The target is a NIPSNAP domain-containing protein from Candidatus Thorarchaeota.

Target sequence: MAIYMLYRTKSKDEKSGELNELREEFEGIYKKYKVNIIGFWETADDPSEVYYISKYEDEADYKSTTDQLRSDERYAELTKKLEEVRLDFQAVKLTPLWIPE

Starting minibinder: NALARAAGLSEEQARKVARAVGIVMFEFSGKSPAEKLFYTYLYLKRYGFTYGKALTLVEKLAQEAGLSKAESREMRRMVSPAYRAARQ

Co-folded model of the target and the binder:
């Protein structure tokens, strides 16, 4: 069963630029490891708040992908920087009820 | 130059920031501080800066210029994709 992870990150308003620089670097890492990113969004008119969704084919794919990411030194460095910038973070594991074709 | 070091800019990038600020000060002298920084953002994007980097730079300029929280929020709202799409 496919797994979707929904992430929300909020920074201080004046850290919006730093948050988005980090987001841009994370996108490069997700491309490197071929993580299936459904998209990145900002809350309308609020550059300090971003959402993104990643998709995994199943729990094993989720664990394998996250293990690869955790092994990456740049990912660890960026994660540490993100933790210094963010005020709030939420992660929600979702399973589909309906995915339109 | 302090901005350039704080933001990690190359010498060429720093010259582009100075050029953008100079153009805006000349062309948009009558605009609000938030509007001036929004136009500075637009020139930075034209010069090849990313969304995050351009936003970081105008946020630092806002801090140096002493913009209020309300002025800085207005500037951030203007640079957002939703605001720009609604005005097109």
């Amino acid at each position: 069963m496919a797994i979707y992870m929904l992430y929300r990150t909020k920074s201080k308003d004046e850290k919006s630029g730093e948050l988005n620089e980090l987001r841009e670097e994370f996108e490069g890492i997700y491309k490197k490891y071929k993580v299936n990113i459904i998209g990145f969004w900002e809350t309308a008119d609020d550059p300090s708040e971003v959402y993104y969704i990643s998709k995994y084919e199943d729990e094993a794919d989720y664990k394998s992908t996250t293990d690869q990411l955790r092994s990456d030194e740049r990912y660890a460095e960026l994660t540490k920087k993100l933790e210094e910038v963010r005020l709030d973070f939420q992660a929600v594991k979702l399973t589909p009820l309906w995915i339109p074709e | 130059n302090a901005l350039a070091r704080a933001a990690g800019l190359s010498e060429e990038q720093a010259r582009k920031v100075a050029r953008a600020v100079g153009i805006v000060m000349f062309e948009f002298s009558g605009k609000s501080p938030a509007e001036k920084l929004f136009y500075t953002y637009l020139y930075l994007k034209r010069y090849g800066f990313t969304y995050g980097k351009a936003l970081t730079l105008v946020e630092k300029l806002a801090q140096e210029a002493g913009l209020s929280k309300a002025e800085s929020r207005e500037m951030r709202r203007m640079v957002s994709p939703a605001y720009r799409a609604a005005r097109q």

Every structure and binding outcome here is a computer prediction, with nothing measured experimentally.

Round 1 mutates the binder's lysine 53 to arginine, leucine 55 to asparagine and serine 80 to glutamate. In helix 4, Lys53 forms a salt bridge with target Glu21 and Leu55 rests on target Ser16, Gly17 and Pro47, while the loop residue Ser80 hydrogen-bonds to target Asp45. The variant comes out far behind in the prediction, with no reliable pose. Lost hydrophobic packing and a new acid beside Asp45 are plausible causes.

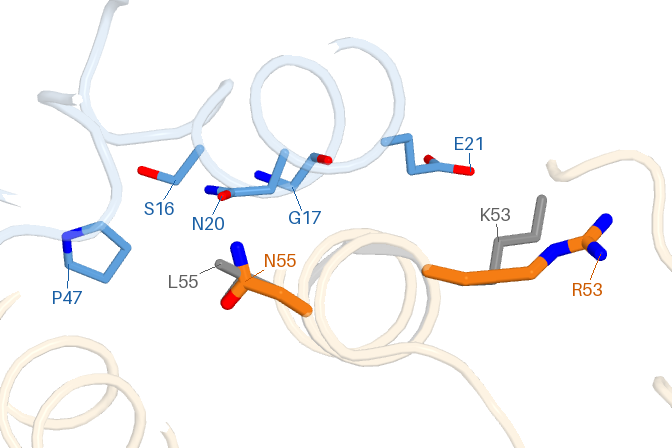
Leucine 55 to asparagine and lysine 53 to arginine, overlaid on the earlier pose near target Ser16, Gly17, Glu21 and Pro47, with old side chains gray, new ones orange and target residues blue. Here and below, any dashes link polar atoms that lie close in one sampled model; the text goes by what most predictions agree on, which may be fewer bonds.

Round 2 changes tyrosine 51 to glutamine and alanine 82 to methionine. Tyr51, in helix 4, lies against target Asn20 and hydrogen-bonds to target Glu42; Ala82, in helix 6, touches target Ala44. The predicted effect is strongly negative, and the binding mode becomes uncertain. Glutamine may lack the ring's reach and surface, or methionine may be too bulky.

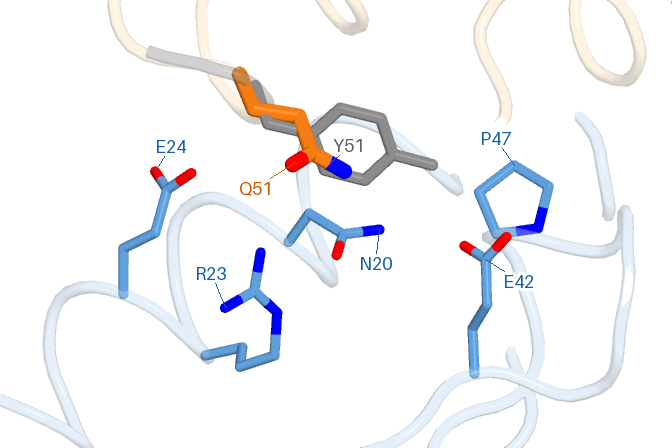
Tyrosine 51 to glutamine, near target Asn20 and Glu42.

Round 3 takes glutamate 59 to glutamine and arginine 76 to glutamine. Glu59, in helix 4, hydrogen-bonds to the target backbone at Gly17, as Arg76, in helix 5, does at Asp13. The pair outperforms the starting design in silico and becomes the template. Gln59 bonds to target Ser16 and the backbone of Asp13 and Gly17, and leans on Glu14. Gln76 bonds to Ser16 too, lying against target Asp13 and Pro47. Neutral amides both donate and accept hydrogen bonds, which probably suits this stretch, though neither mutation is isolated.

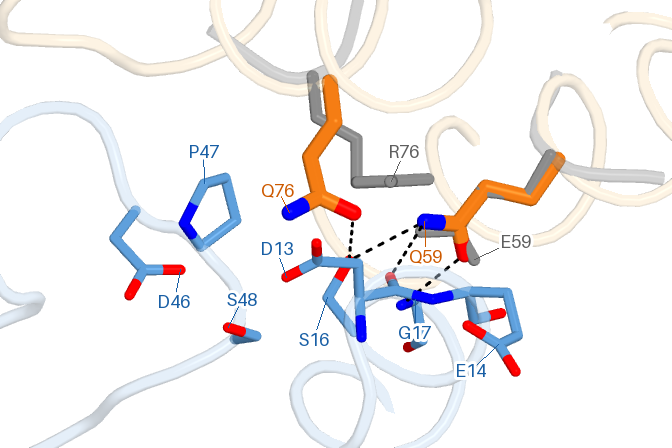
Glutamate 59 and arginine 76 to glutamine, near target Asp13, Glu14, Ser16, Gly17 and Pro47.

Round 4 combines lysine 53 to proline, arginine 77 to methionine and alanine 82 to isoleucine. The binder's Lys53 pairs with target Glu21, Arg77 in helix 5 touches target Asp45, and Ala82 meets target Ala44. Together the mutations are predicted to destabilize the complex greatly, leaving no dependable pose. Proline removes the salt bridge and could distort helix 4, while isoleucine may crowd Ala44.

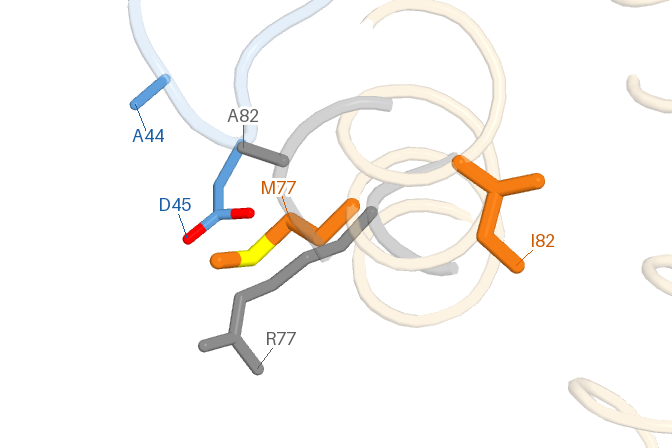
Alanine 82 to isoleucine and arginine 77 to methionine, overlaid on the earlier pose near target Ala44 and Asp45.

Round 5 changes serine 72 to alanine and arginine 73 to lysine, both in helix 5. Ser72 has no lasting target contact, and Arg73 forms a salt bridge with target Asp13. This variant comes out ahead in the prediction and is the new template. Lys73 keeps the bridge and also packs against Asp13, while Ala72 stays off the interface. A closer fit or alanine's preference for helices could explain the gain.

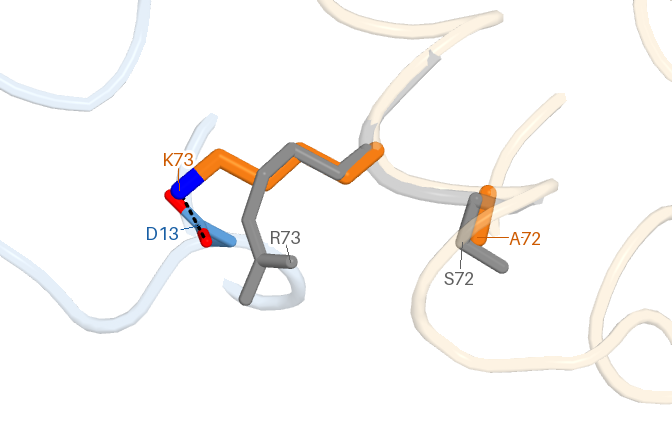
Arginine 73 to lysine and serine 72 to alanine, near target Asp13.

Round 6 mutates glutamine 59 to lysine and glutamine 76 to glutamate. Gln59 bonds to target Asp13, Ser16 and Gly17, and Gln76 lies on target Asp13 and Pro47. The variant badly underperforms in silico and cannot be placed with confidence. Lysine probably cannot reproduce the amide's bonds, and glutamate may repel Asp13.

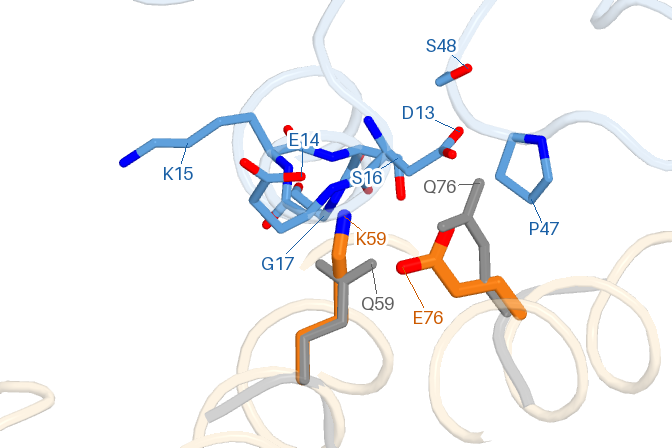
Glutamine 59 to lysine and glutamine 76 to glutamate, overlaid on the earlier pose near target Asp13, Ser16 and Gly17.

Round 7 makes tyrosine 51 to asparagine, glutamine 59 to glutamate and glutamine 76 to alanine. Tyr51 contacts target Asn20, Glu24 and Glu42, and the glutamines flank target Asp13. The predicted effect is heavily negative, with no clear pose. The starting design tolerates Glu59, so the shortened side chains at 51 and 76 may matter more.

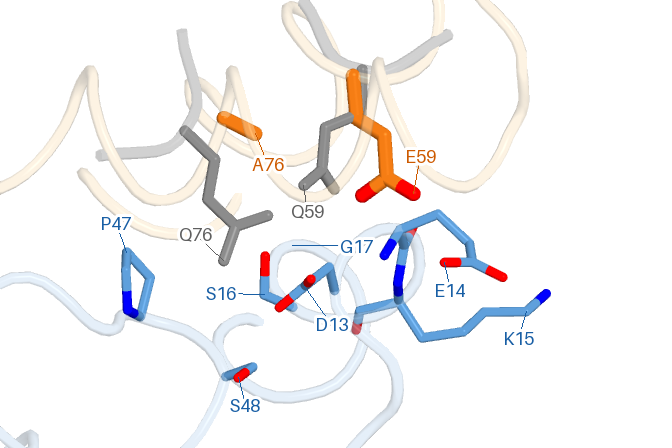
Glutamine 59 to glutamate and glutamine 76 to alanine, overlaid on the earlier pose near target Asp13, Ser16 and Pro47.

Round 8 changes lysine 53 to tyrosine, leucine 55 to glutamate and glutamine 59 to tryptophan. These helix 4 residues supply the bridge to target Glu21, the packing on target Pro47 and the hydrogen bonds around target Ser16. In the prediction, the variant falls far behind and finds no convincing pose. Burying an acid at 55 or fitting a large ring at 59 is likely costly.

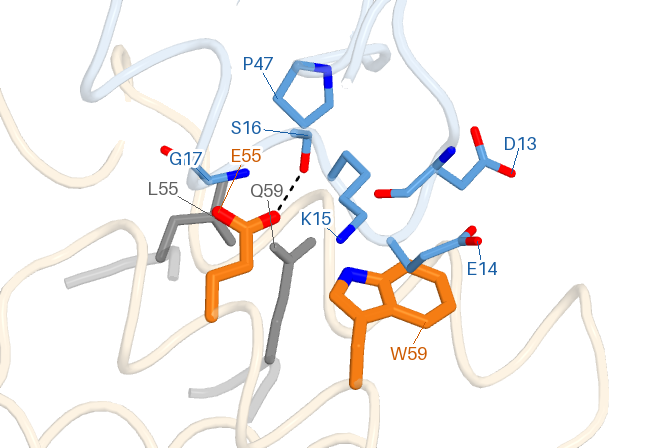
Glutamine 59 to tryptophan and leucine 55 to glutamate, near target Asp13, Ser16, Gly17 and Pro47.

Round 9 introduces phenylalanine 26 to lysine in helix 2, lysine 36 to arginine in helix 3 and glutamine 63 to arginine in helix 4. None of the old residues consistently touches the target. The set is predicted to stabilize the complex and is carried forward. The new residues also stay clear of the target, so contacts do not explain the gain.

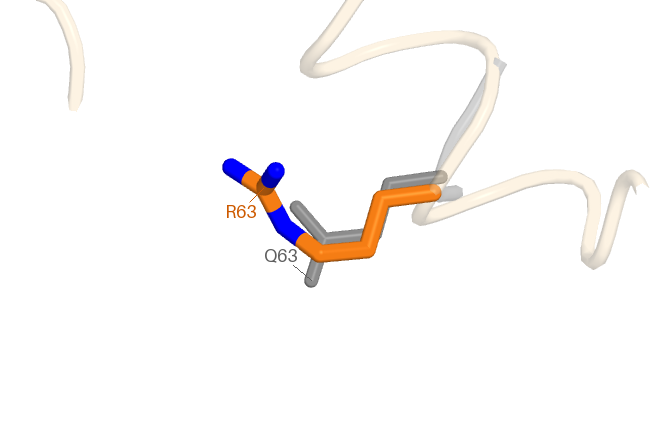
Glutamine 63 to arginine, with no target residue close enough to draw.

Round 10 mutates threonine 50 to glutamate and lysine 73 to asparagine. Thr50, in the loop before helix 4, hydrogen-bonds to target Glu24, and Lys73 pairs with target Asp13. The variant underperforms the template by a wide margin in silico. Glu50 now sits near the like-charged Glu24, Asn73 touches Asp13 without a salt bridge, and the binder's Gln76 loses Asp13. New bonds from binder Ser80 to target Glu42 and the Asp45 backbone apparently cannot offset the poorer charge match.

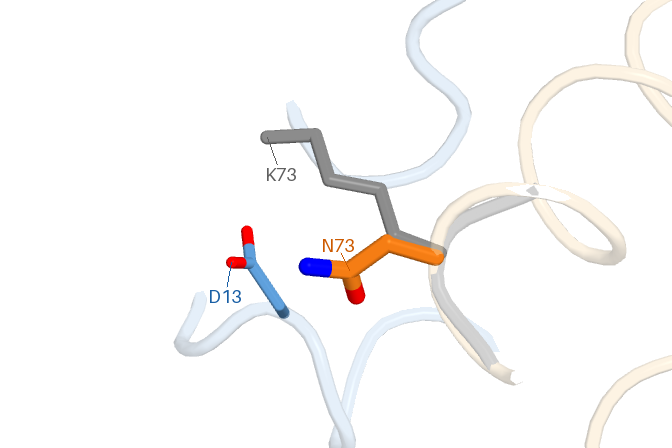
Lysine 73 to asparagine, near target Asp13.

Round 11 pairs threonine 50 to tyrosine with lysine 53 to asparagine. The old residues engage target Glu24 and Glu21, respectively. A large destabilization of the complex is predicted, and the pose is unresolved. Asparagine cannot form the salt bridge, and tyrosine may carry its hydroxyl too far out for Glu24.

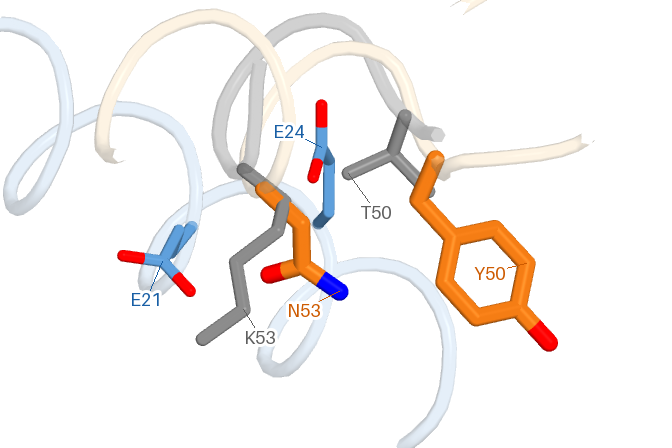
Lysine 53 to asparagine and threonine 50 to tyrosine, overlaid on the earlier pose near target Glu21 and Glu24.

Round 12 changes tyrosine 51 to arginine and glycine 52 to asparagine. Tyr51 contacts target Asn20 and Glu42, while Gly52 bonds through its backbone to target Glu24. The predicted effect is sharply negative, with no trustworthy placement. Arginine's charge may not replace the ring's fit, and a side chain at 52 could obstruct the backbone's approach.

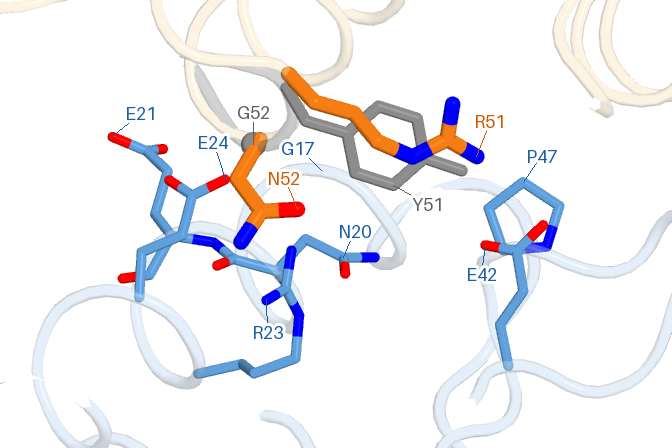
Tyrosine 51 to arginine and glycine 52 to asparagine, overlaid on the earlier pose near target Asn20, Glu24 and Glu42.

Round 13 takes threonine 56 to asparagine and glutamine 59 to isoleucine. Thr56, in helix 4, bonds to target Glu21 and the backbone of Gly17 and Glu18; Gln59 bonds to target Asp13, Ser16 and Gly17. The pair comes out far behind in the prediction. Asn56 keeps the Glu21 bond but loses those to the backbone, and Ile59 only grazes the target. The binder's Gln76 shifts its bond to the Asp13 backbone. Leaving target backbone groups without partners is the likely cost.

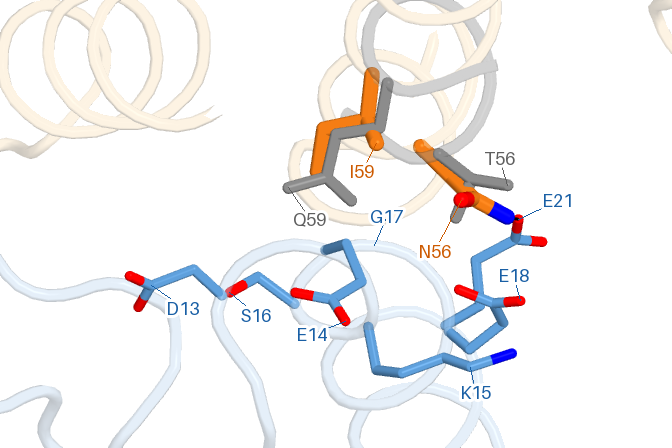
Threonine 56 to asparagine and glutamine 59 to isoleucine, near target Ser16, Gly17, Glu18 and Glu21.

Round 14 mutates lysine 53 to glutamate and glutamine 76 to leucine. Lys53 pairs with target Glu21, and Gln76 here hydrogen-bonds to target Asp13 and Ser16. In silico, the variant underperforms severely. Glu53 faces Glu21 with the same charge, Leu76 packs without hydrogen bonding, and the binder's Gln59 loses its bond to Ser16. Repulsion and a thinner polar network probably both contribute.

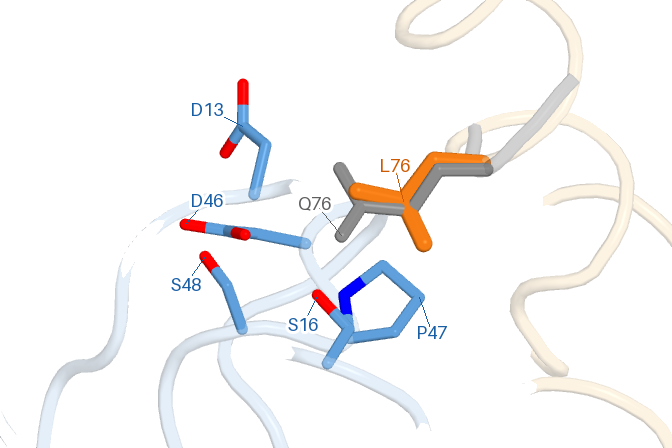
Glutamine 76 to leucine, near target Asp13, Ser16 and Pro47.

Round 15 makes lysine 53 to tyrosine and arginine 77 to lysine. Lys53 bridges to target Glu21, whereas Arg77 only brushes target Asp45. The mutations are predicted to destabilize the complex substantially. Lys77 remains marginal, and Tyr53 rests on Glu21 without a salt bridge, suggesting that packing cannot replace charge there. The binder's Gln76 and Ser80 also lose bonds to target Asp13 and Asp45, though Ser80 gains one to Glu42.

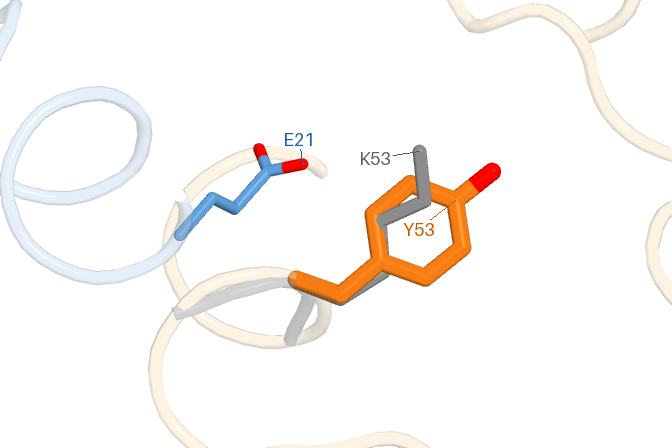
Lysine 53 to tyrosine, near target Glu21.

Round 16 changes tyrosine 51 to tryptophan, glycine 52 to aspartate and leucine 55 to histidine. The old residues contact target Asn20 and Glu42, Glu24, and the patch around Pro47, respectively. The variant lands far behind in the prediction, without a settled pose. Tryptophan lacks the hydroxyl for Glu42, aspartate may repel Glu24, and histidine is more polar than leucine; any could be responsible.

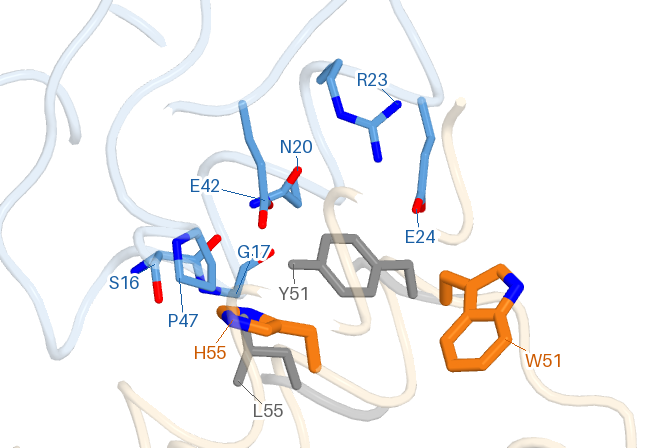
Tyrosine 51 to tryptophan and leucine 55 to histidine, overlaid on the earlier pose near target Asn20, Glu42 and Pro47.

Round 17 introduces methionine 25 to glutamate and glutamate 27 to lysine in helix 2, with lysine 45 to glutamate in helix 3. None of these binder residues has a persistent target contact. The predicted effect is positive, and this becomes the template. The replacements make no steady contacts either, so the gain may be indirect, perhaps through the binder's own fold.

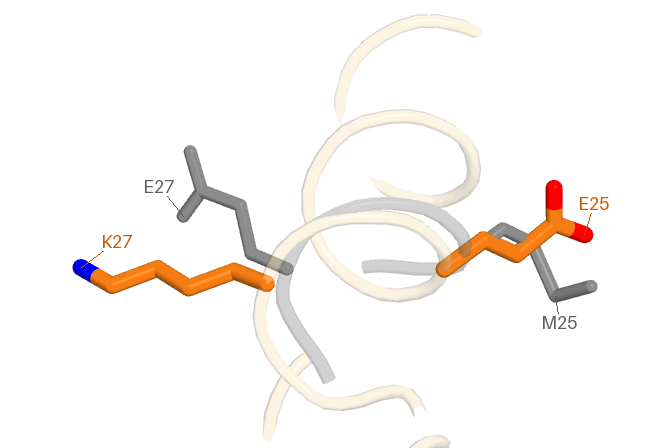
Methionine 25 to glutamate and glutamate 27 to lysine, with no target residue close enough to draw.

Round 18 combines threonine 56 to asparagine, serine 80 to lysine and alanine 82 to tryptophan. Thr56 bonds to target Gly17, Glu18 and Glu21, while Ser80 and Ala82 sit against the target loop at Asp45 and Ala44. The variant greatly underperforms in silico, and its position is uncertain. The loop may leave little room for large residues, and Asn56 may again miss the target backbone.

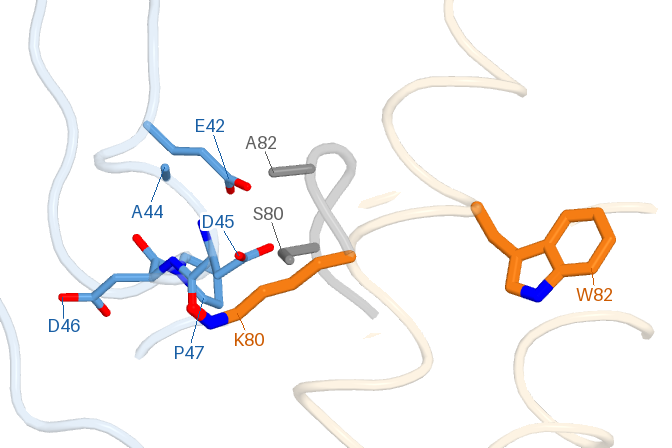
Serine 80 to lysine and alanine 82 to tryptophan, near target Ala44, Asp45 and Pro47.

Round 19 mutates glutamine 76 to arginine and alanine 82 to leucine. Gln76 contacts target Asp13, Ser16 and Pro47, and Ala82 touches target Ala44. The predicted effect is strongly negative. Arg76 gains a salt bridge to Asp13 but gives up Ser16 and Pro47, and the binder's Lys73 loses its own bridge, suggesting competition for the same acid. Leu82 still touches Ala44, while binder Tyr51 loses target Pro47.

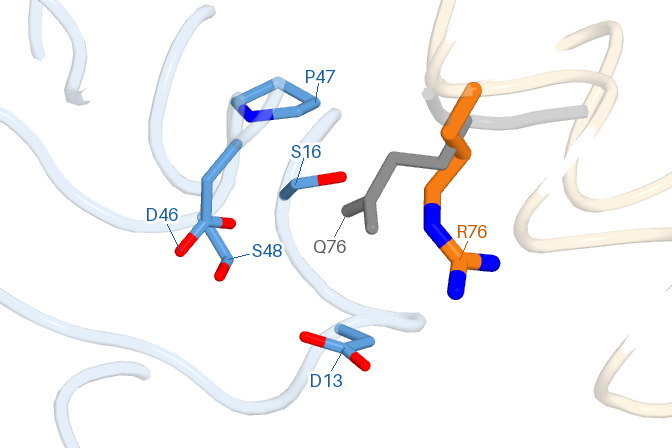
Glutamine 76 to arginine, near target Asp13, Ser16 and Pro47.

The best design is the round 17 template, which carries the mutations of rounds 3, 5, 9 and 17. It comes out far ahead of the starting design in the prediction, with a confidently modelled interface.

Final minibinder: NALARAAGLSEEQARKVARAVGIVEKKFSGKSPAERLFYTYLYLERYGFTYGKALTLVQKLAREAGLSKAEAKEMQRMVSPAYRAARQ

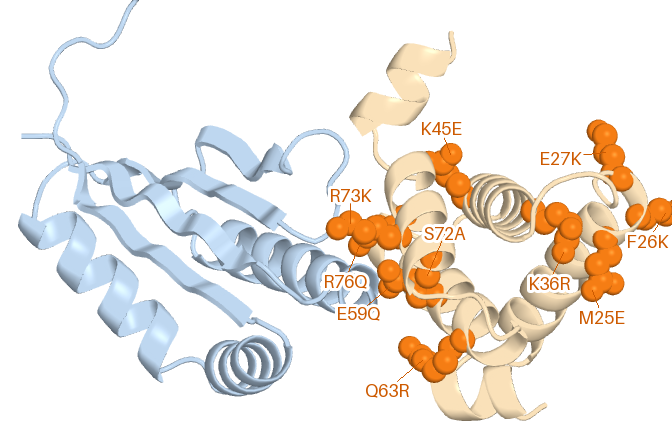
The final complex, with the target pale blue, the binder pale orange and side chains that differ from the start as orange spheres.

Against this acidic site, the predictions favor precisely placed charges among neutral hydrogen-bonding groups, although mutations made in groups leave each residue's share an inference. Binder Lys53 and Lys73 pair with target Glu21 and Asp13. Binder Thr56, Gln59 and Gln76 supply polar partners along the target helix from Asp13 to Glu21, while Thr50 and the Gly52 backbone hold target Glu24. Binder Tyr51 provides a ring for target Asn20 and Pro47 and a hydroxyl for Glu42, and Leu55 offers a hydrophobic surface to target Ser16, Gly17 and Pro47. Small residues at binder 80 and 82 suit the target's Ala44–Asp45 loop, which Arg77 and the Tyr83 backbone also touch.

The predictions disfavor acids facing the target's acids, nonpolar replacements for the glutamines, polar replacements for Leu55, added bulk at 52, 80 or 82, and an arginine at 76 competing with Lys73.